Scientist: The target is a GrpB family protein from Gammaproteobacteria: MNTNIAVVSYNSDWPHQFNKEKQAILAHLSKANVAALHHIGSTSVPQLCAKPIVDMLLEVNDLDKLDIESEKLRDLGYEIMGEFGIAGRRYFRKGIASRTHHLHAFLAGSDGVKRHLAFRDYLINLRFG

The starting binder is a nanobody, numbered sequentially rather than by an antibody scheme: EVQLVESGGGLVQPGGSLTLSCAASGSTSNILVMAWYRQAPGKKRELVAGIISGGGTLYMDSVKGRFTISRDNAKNSVYLQMNSLRAEDTAVYYCTALTEEEVTAGLPPYWGQGTLVTVSS

Predicted starting complex, target first:
Amino acid sequence: MNTNIAVVSYNSDWPHQFNKEKQAILAHLSKANVAALHHIGSTSVPQLCAKPIVDMLLEVNDLDKLDIESEKLRDLGYEIMGEFGIAGRRYFRKGIASRTHHLHAFLAGSDGVKRHLAFRDYLINLRFG
Amino acid sequence: EVQLVESGGGLVQPGGSLTLSCAASGSTSNILVMAWYRQAPGKKRELVAGIISGGGTLYMDSVKGRFTISRDNAKNSVYLQMNSLRAEDTAVYYCTALTEEEVTAGLPPYWGQGTLVTVSS
Repeated sequence: MNTNIAVVSYNSDWPHQFNKEKQAILAHLSKANVAALHHIGSTSVPQLCAKPIVDMLLEVNDLDKLDIESEKLRDLGYEIMGEFGIAGRRYFRKGIASRTHHLHAFLAGSDGVKRHLAFRDYLINLRFG
Repeated sequence: EVQLVESGGGLVQPGGSLTLSCAASGSTSNILVMAWYRQAPGKKRELVAGIISGGGTLYMDSVKGRFTISRDNAKNSVYLQMNSLRAEDTAVYYCTALTEEEVTAGLPPYWGQGTLVTVSS
């Protein structure tokens, strides 16, 4: 397995790949527990060259309820990684042979959410100073 | 916690080339973005090029194809190769570094002192 994924030119299909996956995830989780699902990371920034992995940020109201539902994400092809080094995160990744998506889940409004959104917003605004 | 030192500025004729360098020192392991900005007299500061920790790059339209940003992770340095220079590229060029801590706290990036580039015949 090649773990070195090359940086490629911005692909205008990345927002569509995000929306497609967002709809699949929302169909498998309890709507009452989902506060938001965001496109984050380098593929969410127009014109930015990036590794072609769609990073997503899920805000939930209850992490324990998400843990109970995690097997439904496995049905979509996600590996369940737990915190994977970041306290308060639930990490999922899709595409064992060829990585396509990362899903980062946190309690709604938590520091993890704020950090991911602040970084995305910083990158989006780089061109405007 | 991060110190940035720019070098490579100078006087060059139109059509010429310069390489700007920026060396980062201090707590460099958490740098997420390094970028070059420039400010011409009487103008607002503007992004020239940026490079993120995963290797992705971004350029302002007026420099695409002429300027190349690159990073040497071993030296914690970022470079701006400037080719086909024009009079309108005359400015003070600033190196910046944004760390994970500054993103988390909503604080601005670290800035170098700047290096002057003058493009004049």

Where does it sit?

Colleague: All structures and binding effects here are computed, not measured. Binder residues Leu32 and Val33 in CDR1, Ile52 in CDR2, and Leu98 and Val103 in CDR3 cover a helical target patch of Ala118, Phe119, Tyr122 and Leu123. CDR2 also meets the target loop around Cys49.

Scientist: True or false: Gly56→Ala in the binder's CDR2 would favor binding.

Colleague: False; predicted binding is far weaker. Glycine grazes target Val7, Leu48 and Cys49, while the variant has no reliable pose. Crowding or backbone strain may matter in this particular loop sequence.

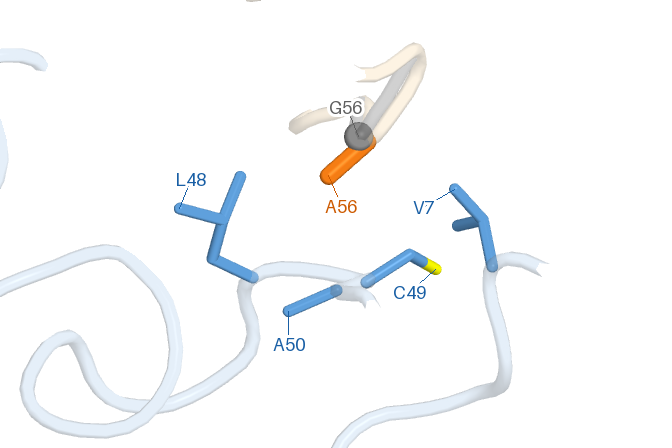
Gly56→Ala overlaid on the earlier pose, with the old residue gray, the new orange, and target Val7, Leu48 and Cys49 blue. Here and below, any dashes link polar atoms that lie close in one sampled model; the text counts only contacts that most of the models share.

Scientist: How do Val33→Ile, Gly56→Pro and Tyr59→Arg change affinity?

Colleague: They are predicted to lower it sharply. Val33 rests on target Phe119 and Tyr122, Gly56 borders the target loop, and Tyr59 brushes target Arg127. No dependable pose emerges, and the three effects cannot be separated.

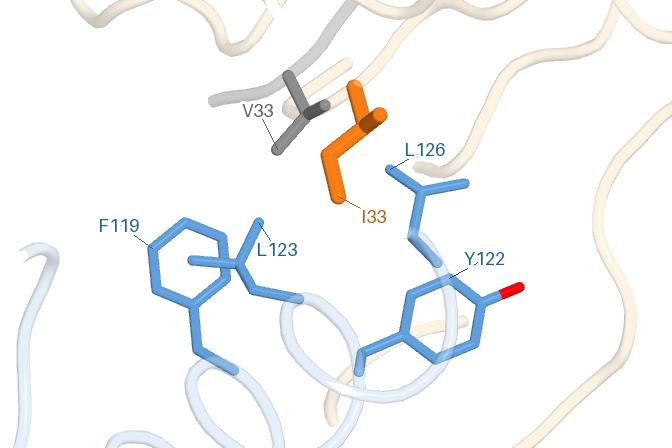
Val33→Ile beside target Phe119 and Tyr122.

Scientist: Is the variant with Gly56→Ala and Thr57→Val stronger or weaker?

Colleague: Weaker, by prediction. Thr57 shares a backbone hydrogen bond with target Cys49. Valine could make that bond too, but the variant's placement is too uncertain to tell.

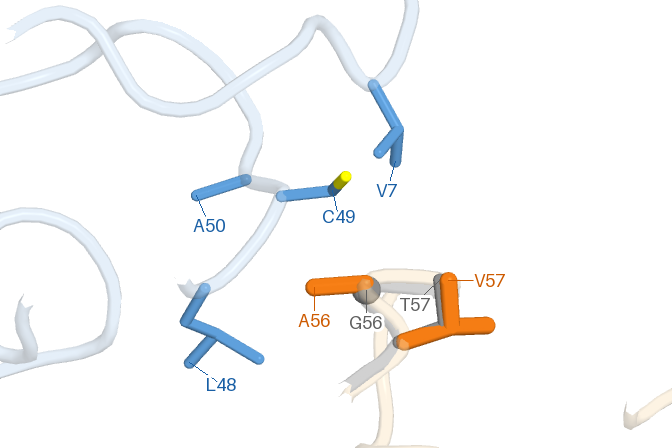
Gly56→Ala and Thr57→Val overlaid on the earlier pose, near target Leu48 and Cys49.

Scientist: With Ile52→Tyr, Thr57→Arg and Leu98→Ala, would binding remain the same?

Colleague: No, it is expected to decrease. The original residues meet target Leu123, Cys49 and Tyr122, respectively, and the variant cannot be placed reliably. Adding bulk in CDR2 while removing it in CDR3 may spoil the fit.

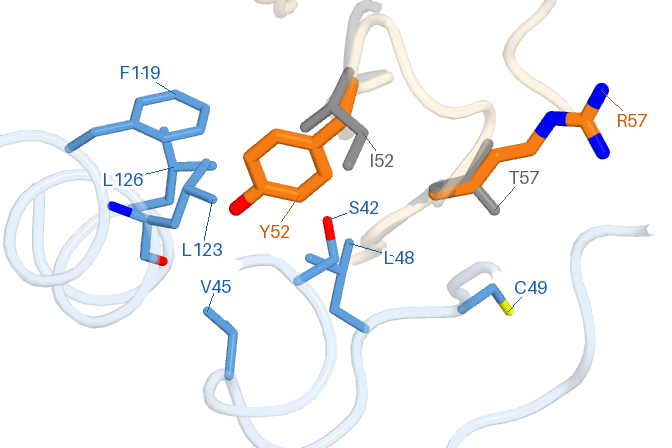
Ile52→Tyr and Thr57→Arg overlaid on the earlier pose, near target Cys49 and Leu123.

Scientist: True or false: Thr57→Val, Leu98→Val and Val103→Ile would favor binding.

Colleague: True, as modelled, and this replaces the start as the working design. Val57 keeps the backbone bond to target Cys49 and adds packing there. Val98 still meets target Tyr122, while Ile103 reaches that ring as well as target Ala118 and Phe119. These nonpolar gains may outweigh the contacts that binder Val33, Leu47 and Leu58 lose with target Phe119, Arg127 and Gln47, though no single edit can take the credit.

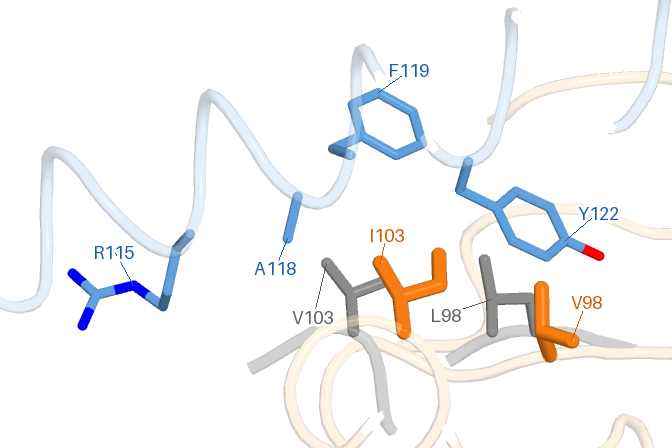
Leu98→Val and Val103→Ile beside target Ala118, Phe119 and Tyr122.

Scientist: How does Val98→Tyr change affinity?

Colleague: Predicted affinity falls steeply. Valine lies against target Tyr122, and the variant has no trustworthy pose. A large aromatic ring probably needs more room than this position offers.

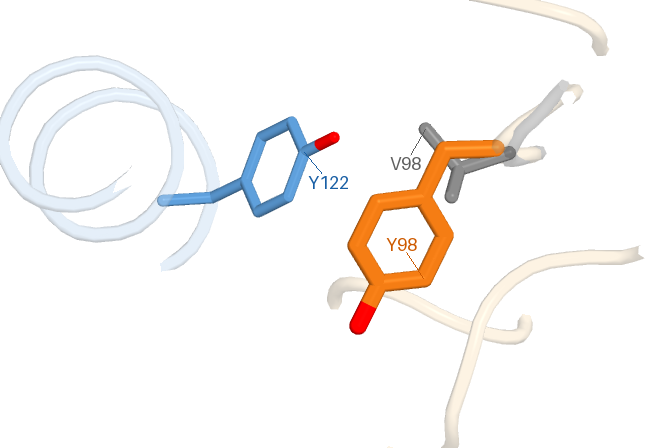
Val98→Tyr beside target Tyr122.

Scientist: Is the Leu58→Val variant stronger or weaker than the working design?

Colleague: Weaker, in the prediction. This CDR2 leucine touches target Leu48 and Arg127. Valine keeps both and adds target Leu126, so the contacts do not explain the loss.

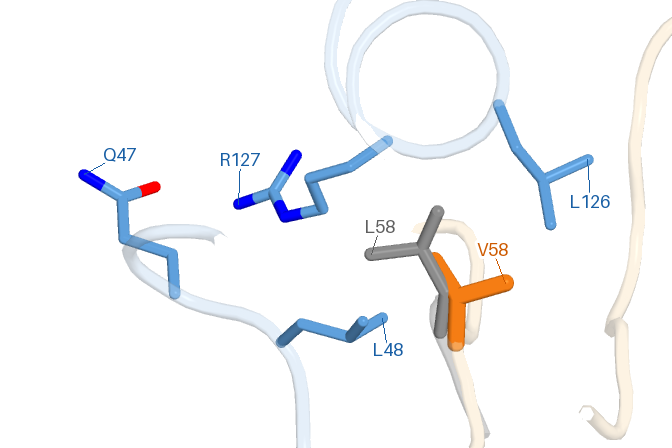
Leu58→Val among target Leu48, Leu126 and Arg127.

Scientist: If Val98→Asn and Ile103→Phe were the only differences, would binding remain the same?

Colleague: No, a large decrease is predicted. Both original side chains press on target Tyr122, and the variant finds no convincing pose. Burying a polar amide may be costly, the phenyl ring may crowd the helix, or both.

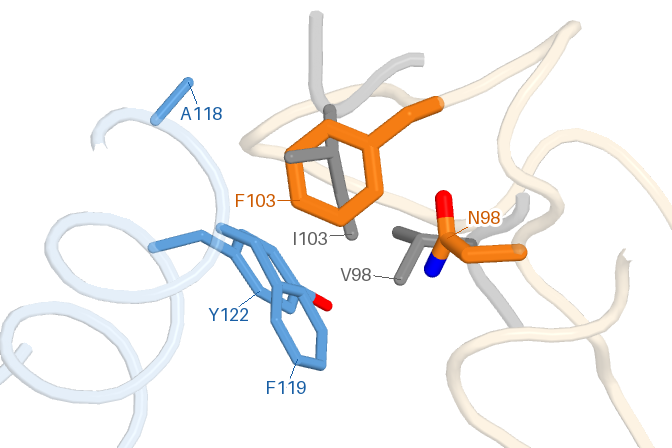
Val98→Asn and Ile103→Phe beside target Ala118, Phe119 and Tyr122.

Scientist: True or false: Ile103→Tyr would favor binding.

Colleague: False; it is expected to disfavor binding strongly. Isoleucine nestles among target Ala118, Phe119 and Tyr122, whereas tyrosine leaves the pose unresolved. Together with the phenylalanine variant, this suggests a space suited to a branched aliphatic side chain rather than a ring.

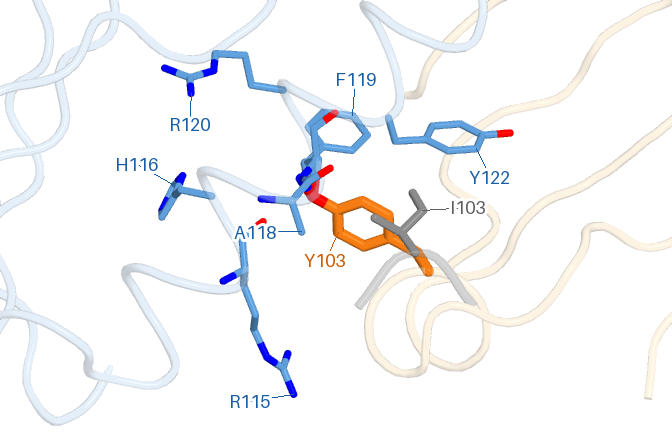
Ile103→Tyr near target Ala118, Phe119 and Tyr122.

Scientist: How does Thr104→Phe change affinity?

Colleague: It raises predicted affinity and joins the working design. This CDR3 threonine only skims target Arg115 and Ala118, while phenylalanine lies against target Lys114 and Arg115. Although charged at their tips, both have long hydrocarbon stems that can support a ring. That may outweigh the packing lost between binder Glu100 and target Arg115.

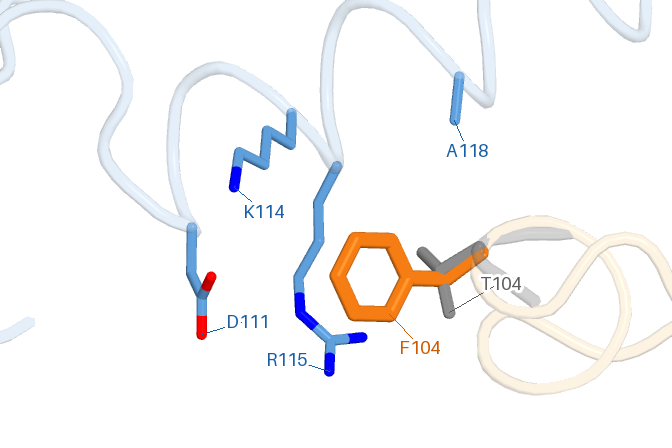
Thr104→Phe beside target Lys114 and Arg115.

Scientist: Is the variant with Glu102→Gln and Ala105→Arg stronger or weaker?

Colleague: Stronger, as computed, and both edits carry forward. Neither CDR3 position has a lasting target contact before or after, and binder Leu58 loses its packing with target Gln47 and Leu48. The loop becomes less negative, but the contacts leave the gain unexplained.

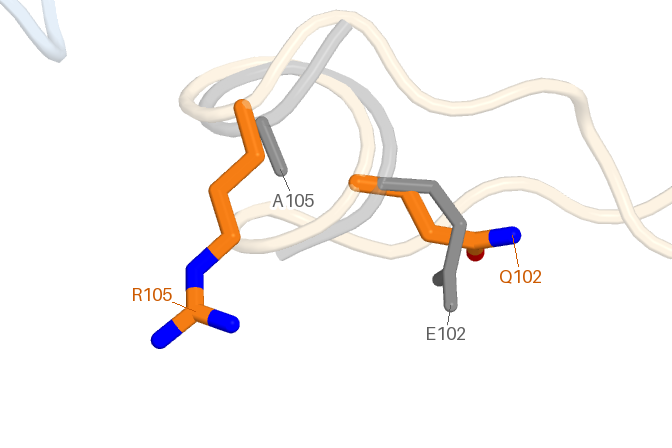
Glu102→Gln and Ala105→Arg, with no target residue near enough to draw.

Scientist: With Ser53→Asp, Gly56→Ala and Val57→Pro, would binding remain the same?

Colleague: Yes, predicted binding is about the same, so the working design stays. Position 53 makes no steady contact either way. Ala56 settles against target Val7 and Cys49, while Pro57, which has no backbone NH, loses the hydrogen bond to target Cys49. Gain and loss may cancel, and alanine at 56 appears tolerable with these neighbors.

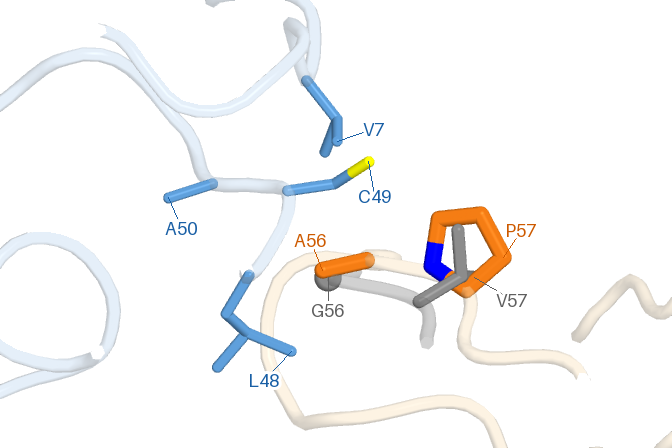
Gly56→Ala and Val57→Pro beside target Val7 and Cys49.

Scientist: True or false: Gly55→Ile would favor binding.

Colleague: False; modelled binding weakens. Glycine grazes target Val7, while isoleucine reaches target Ser42 and Phe119. Binder framework residues Tyr37 and Leu47 also gain contacts, but binder Leu58 loses target Arg127. The binder may be shifting, though the added contacts do not account for the decline.

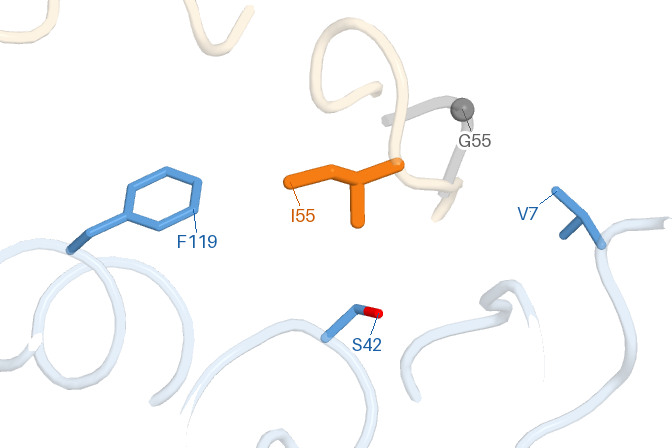
Gly55→Ile among target Val7, Ser42 and Phe119.

Scientist: How do Val57→Leu, Val98→Tyr and Phe104→Thr change affinity?

Colleague: They are expected to lower it greatly. The outgoing residues meet target Cys49, Tyr122, Lys114 and Arg115, and the new pose is uncertain. That agrees with the earlier single edits, which favor valine over tyrosine at 98 and phenylalanine over threonine at 104. Leucine's share is unknown.

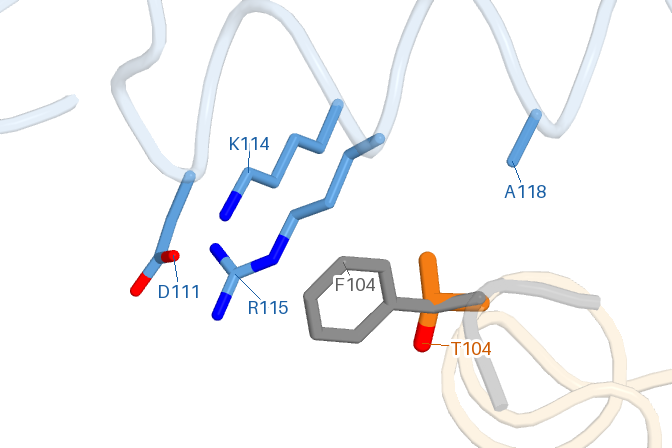
Phe104→Thr near target Lys114 and Arg115.

Scientist: Is the variant with Glu101→Asp and Phe104→Thr stronger or weaker?

Colleague: Weaker, by prediction. Glu101 forms a salt bridge with target Arg115 that aspartate does not, perhaps because it is one carbon shorter. Thr104 retains target Arg115 but gives up Lys114. Either loss could contribute.

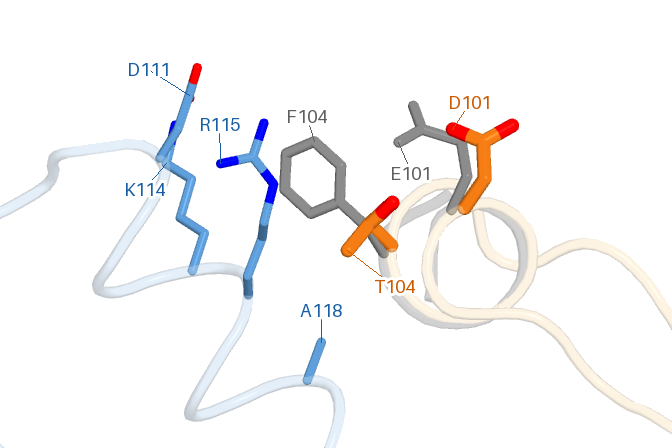
Glu101→Asp and Phe104→Thr beside target Lys114 and Arg115.

Scientist: With Gly54→Asp, Gly56→Ala and Glu100→Gly, would binding remain the same?

Colleague: No, it is predicted to increase, and all three enter the working design. Gly54 only brushes target Lys51, whereas Asp54 hydrogen bonds to target Ser42. Ala56 turns a glancing approach into packing against target Leu48 and Ala50. Gly100 gives up packing and a salt bridge with target Arg115, although binder Glu101 still pairs with that arginine. The CDR2 gains may outweigh this loss, but the effects are not isolated.

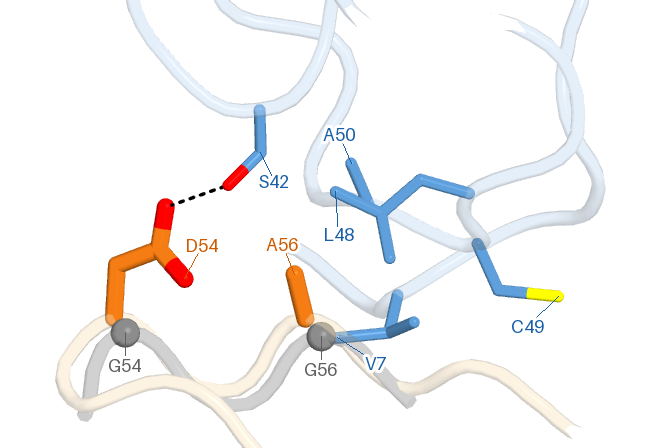
Gly54→Asp and Gly56→Ala beside target Ser42, Leu48 and Ala50.

Scientist: True or false: Val57→Asn would favor binding.

Colleague: False; predicted binding is essentially unaffected, so valine stays. Asparagine loses the packing against target Cys49 but keeps the backbone hydrogen bond, suggesting that this packing contributes little.

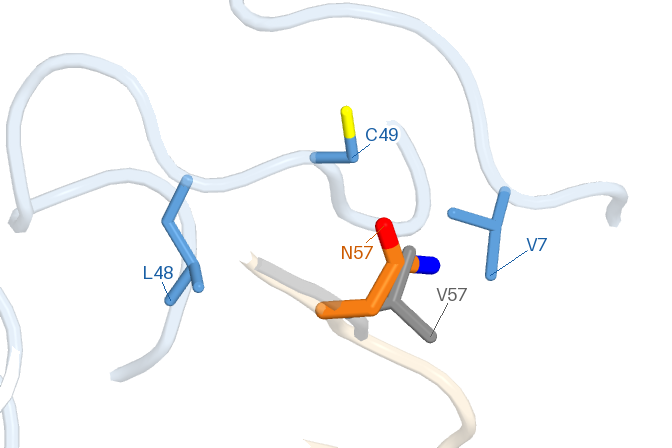
Val57→Asn beside target Val7, Leu48 and Cys49.

Scientist: How do Leu32→Asp and Phe104→Thr change affinity?

Colleague: They lower computed affinity. Asp32 still touches target Phe119, but a carboxylate is probably a poorer partner for that ring than leucine. Thr104 again loses target Lys114, and binder Glu101 loses its salt bridge to target Arg115, so the cause may be shared.

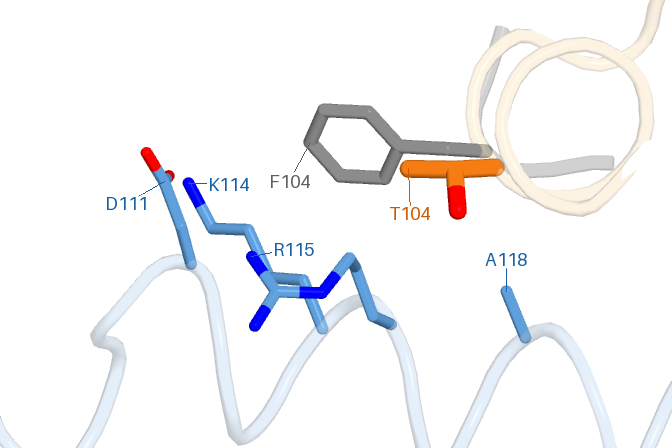
Phe104→Thr with target Lys114, Arg115 and Ala118.

Scientist: Which design is best overall?

Colleague: The one carrying Gly54→Asp, Gly56→Ala, Thr57→Val, Leu98→Val, Glu100→Gly, Glu102→Gln, Val103→Ile, Thr104→Phe and Ala105→Arg. It has a confidently modelled interface and is predicted to bind far better than the start: EVQLVESGGGLVQPGGSLTLSCAASGSTSNILVMAWYRQAPGKKRELVAGIISDGAVLYMDSVKGRFTISRDNAKNSVYLQMNSLRAEDTAVYYCTAVTGEQIFRGLPPYWGQGTLVTVSS

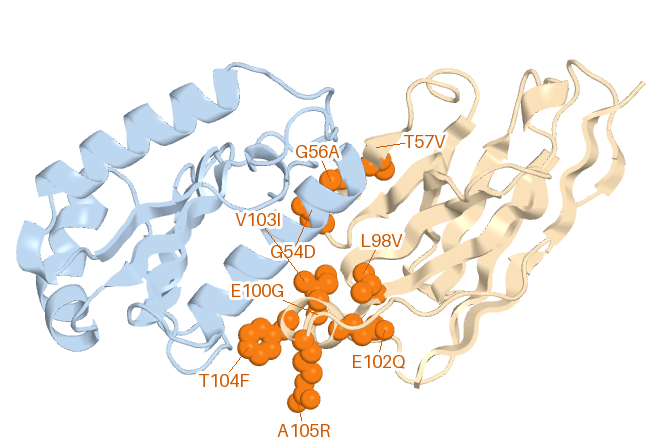
The final complex, with the target pale blue, the binder pale orange and side chains that differ from the start as orange spheres.

Scientist: So what does this target want from a binder?

Colleague: The predictions favor aliphatic side chains over the target helix from Ala118 to Leu126, supplied by binder Leu32, Val33, Leu47, Ile52, Leu58, Val98 and Ile103. Beside that patch, they favor phenylalanine at binder position 104 against target Lys114 and Arg115, with a glutamate at 101 long enough to reach the arginine.

In CDR2, the favored arrangement has Asp54 bonding to target Ser42 and the backbone of position 57, whether valine or asparagine, bonding to target Cys49. Binder position 56 stays small, with alanine acceptable only in some sequence contexts. The predictions argue against tyrosine at 98 or 103, isoleucine at 55 and shortening Leu58, and, less certainly, against polar side chains at 32 or 98.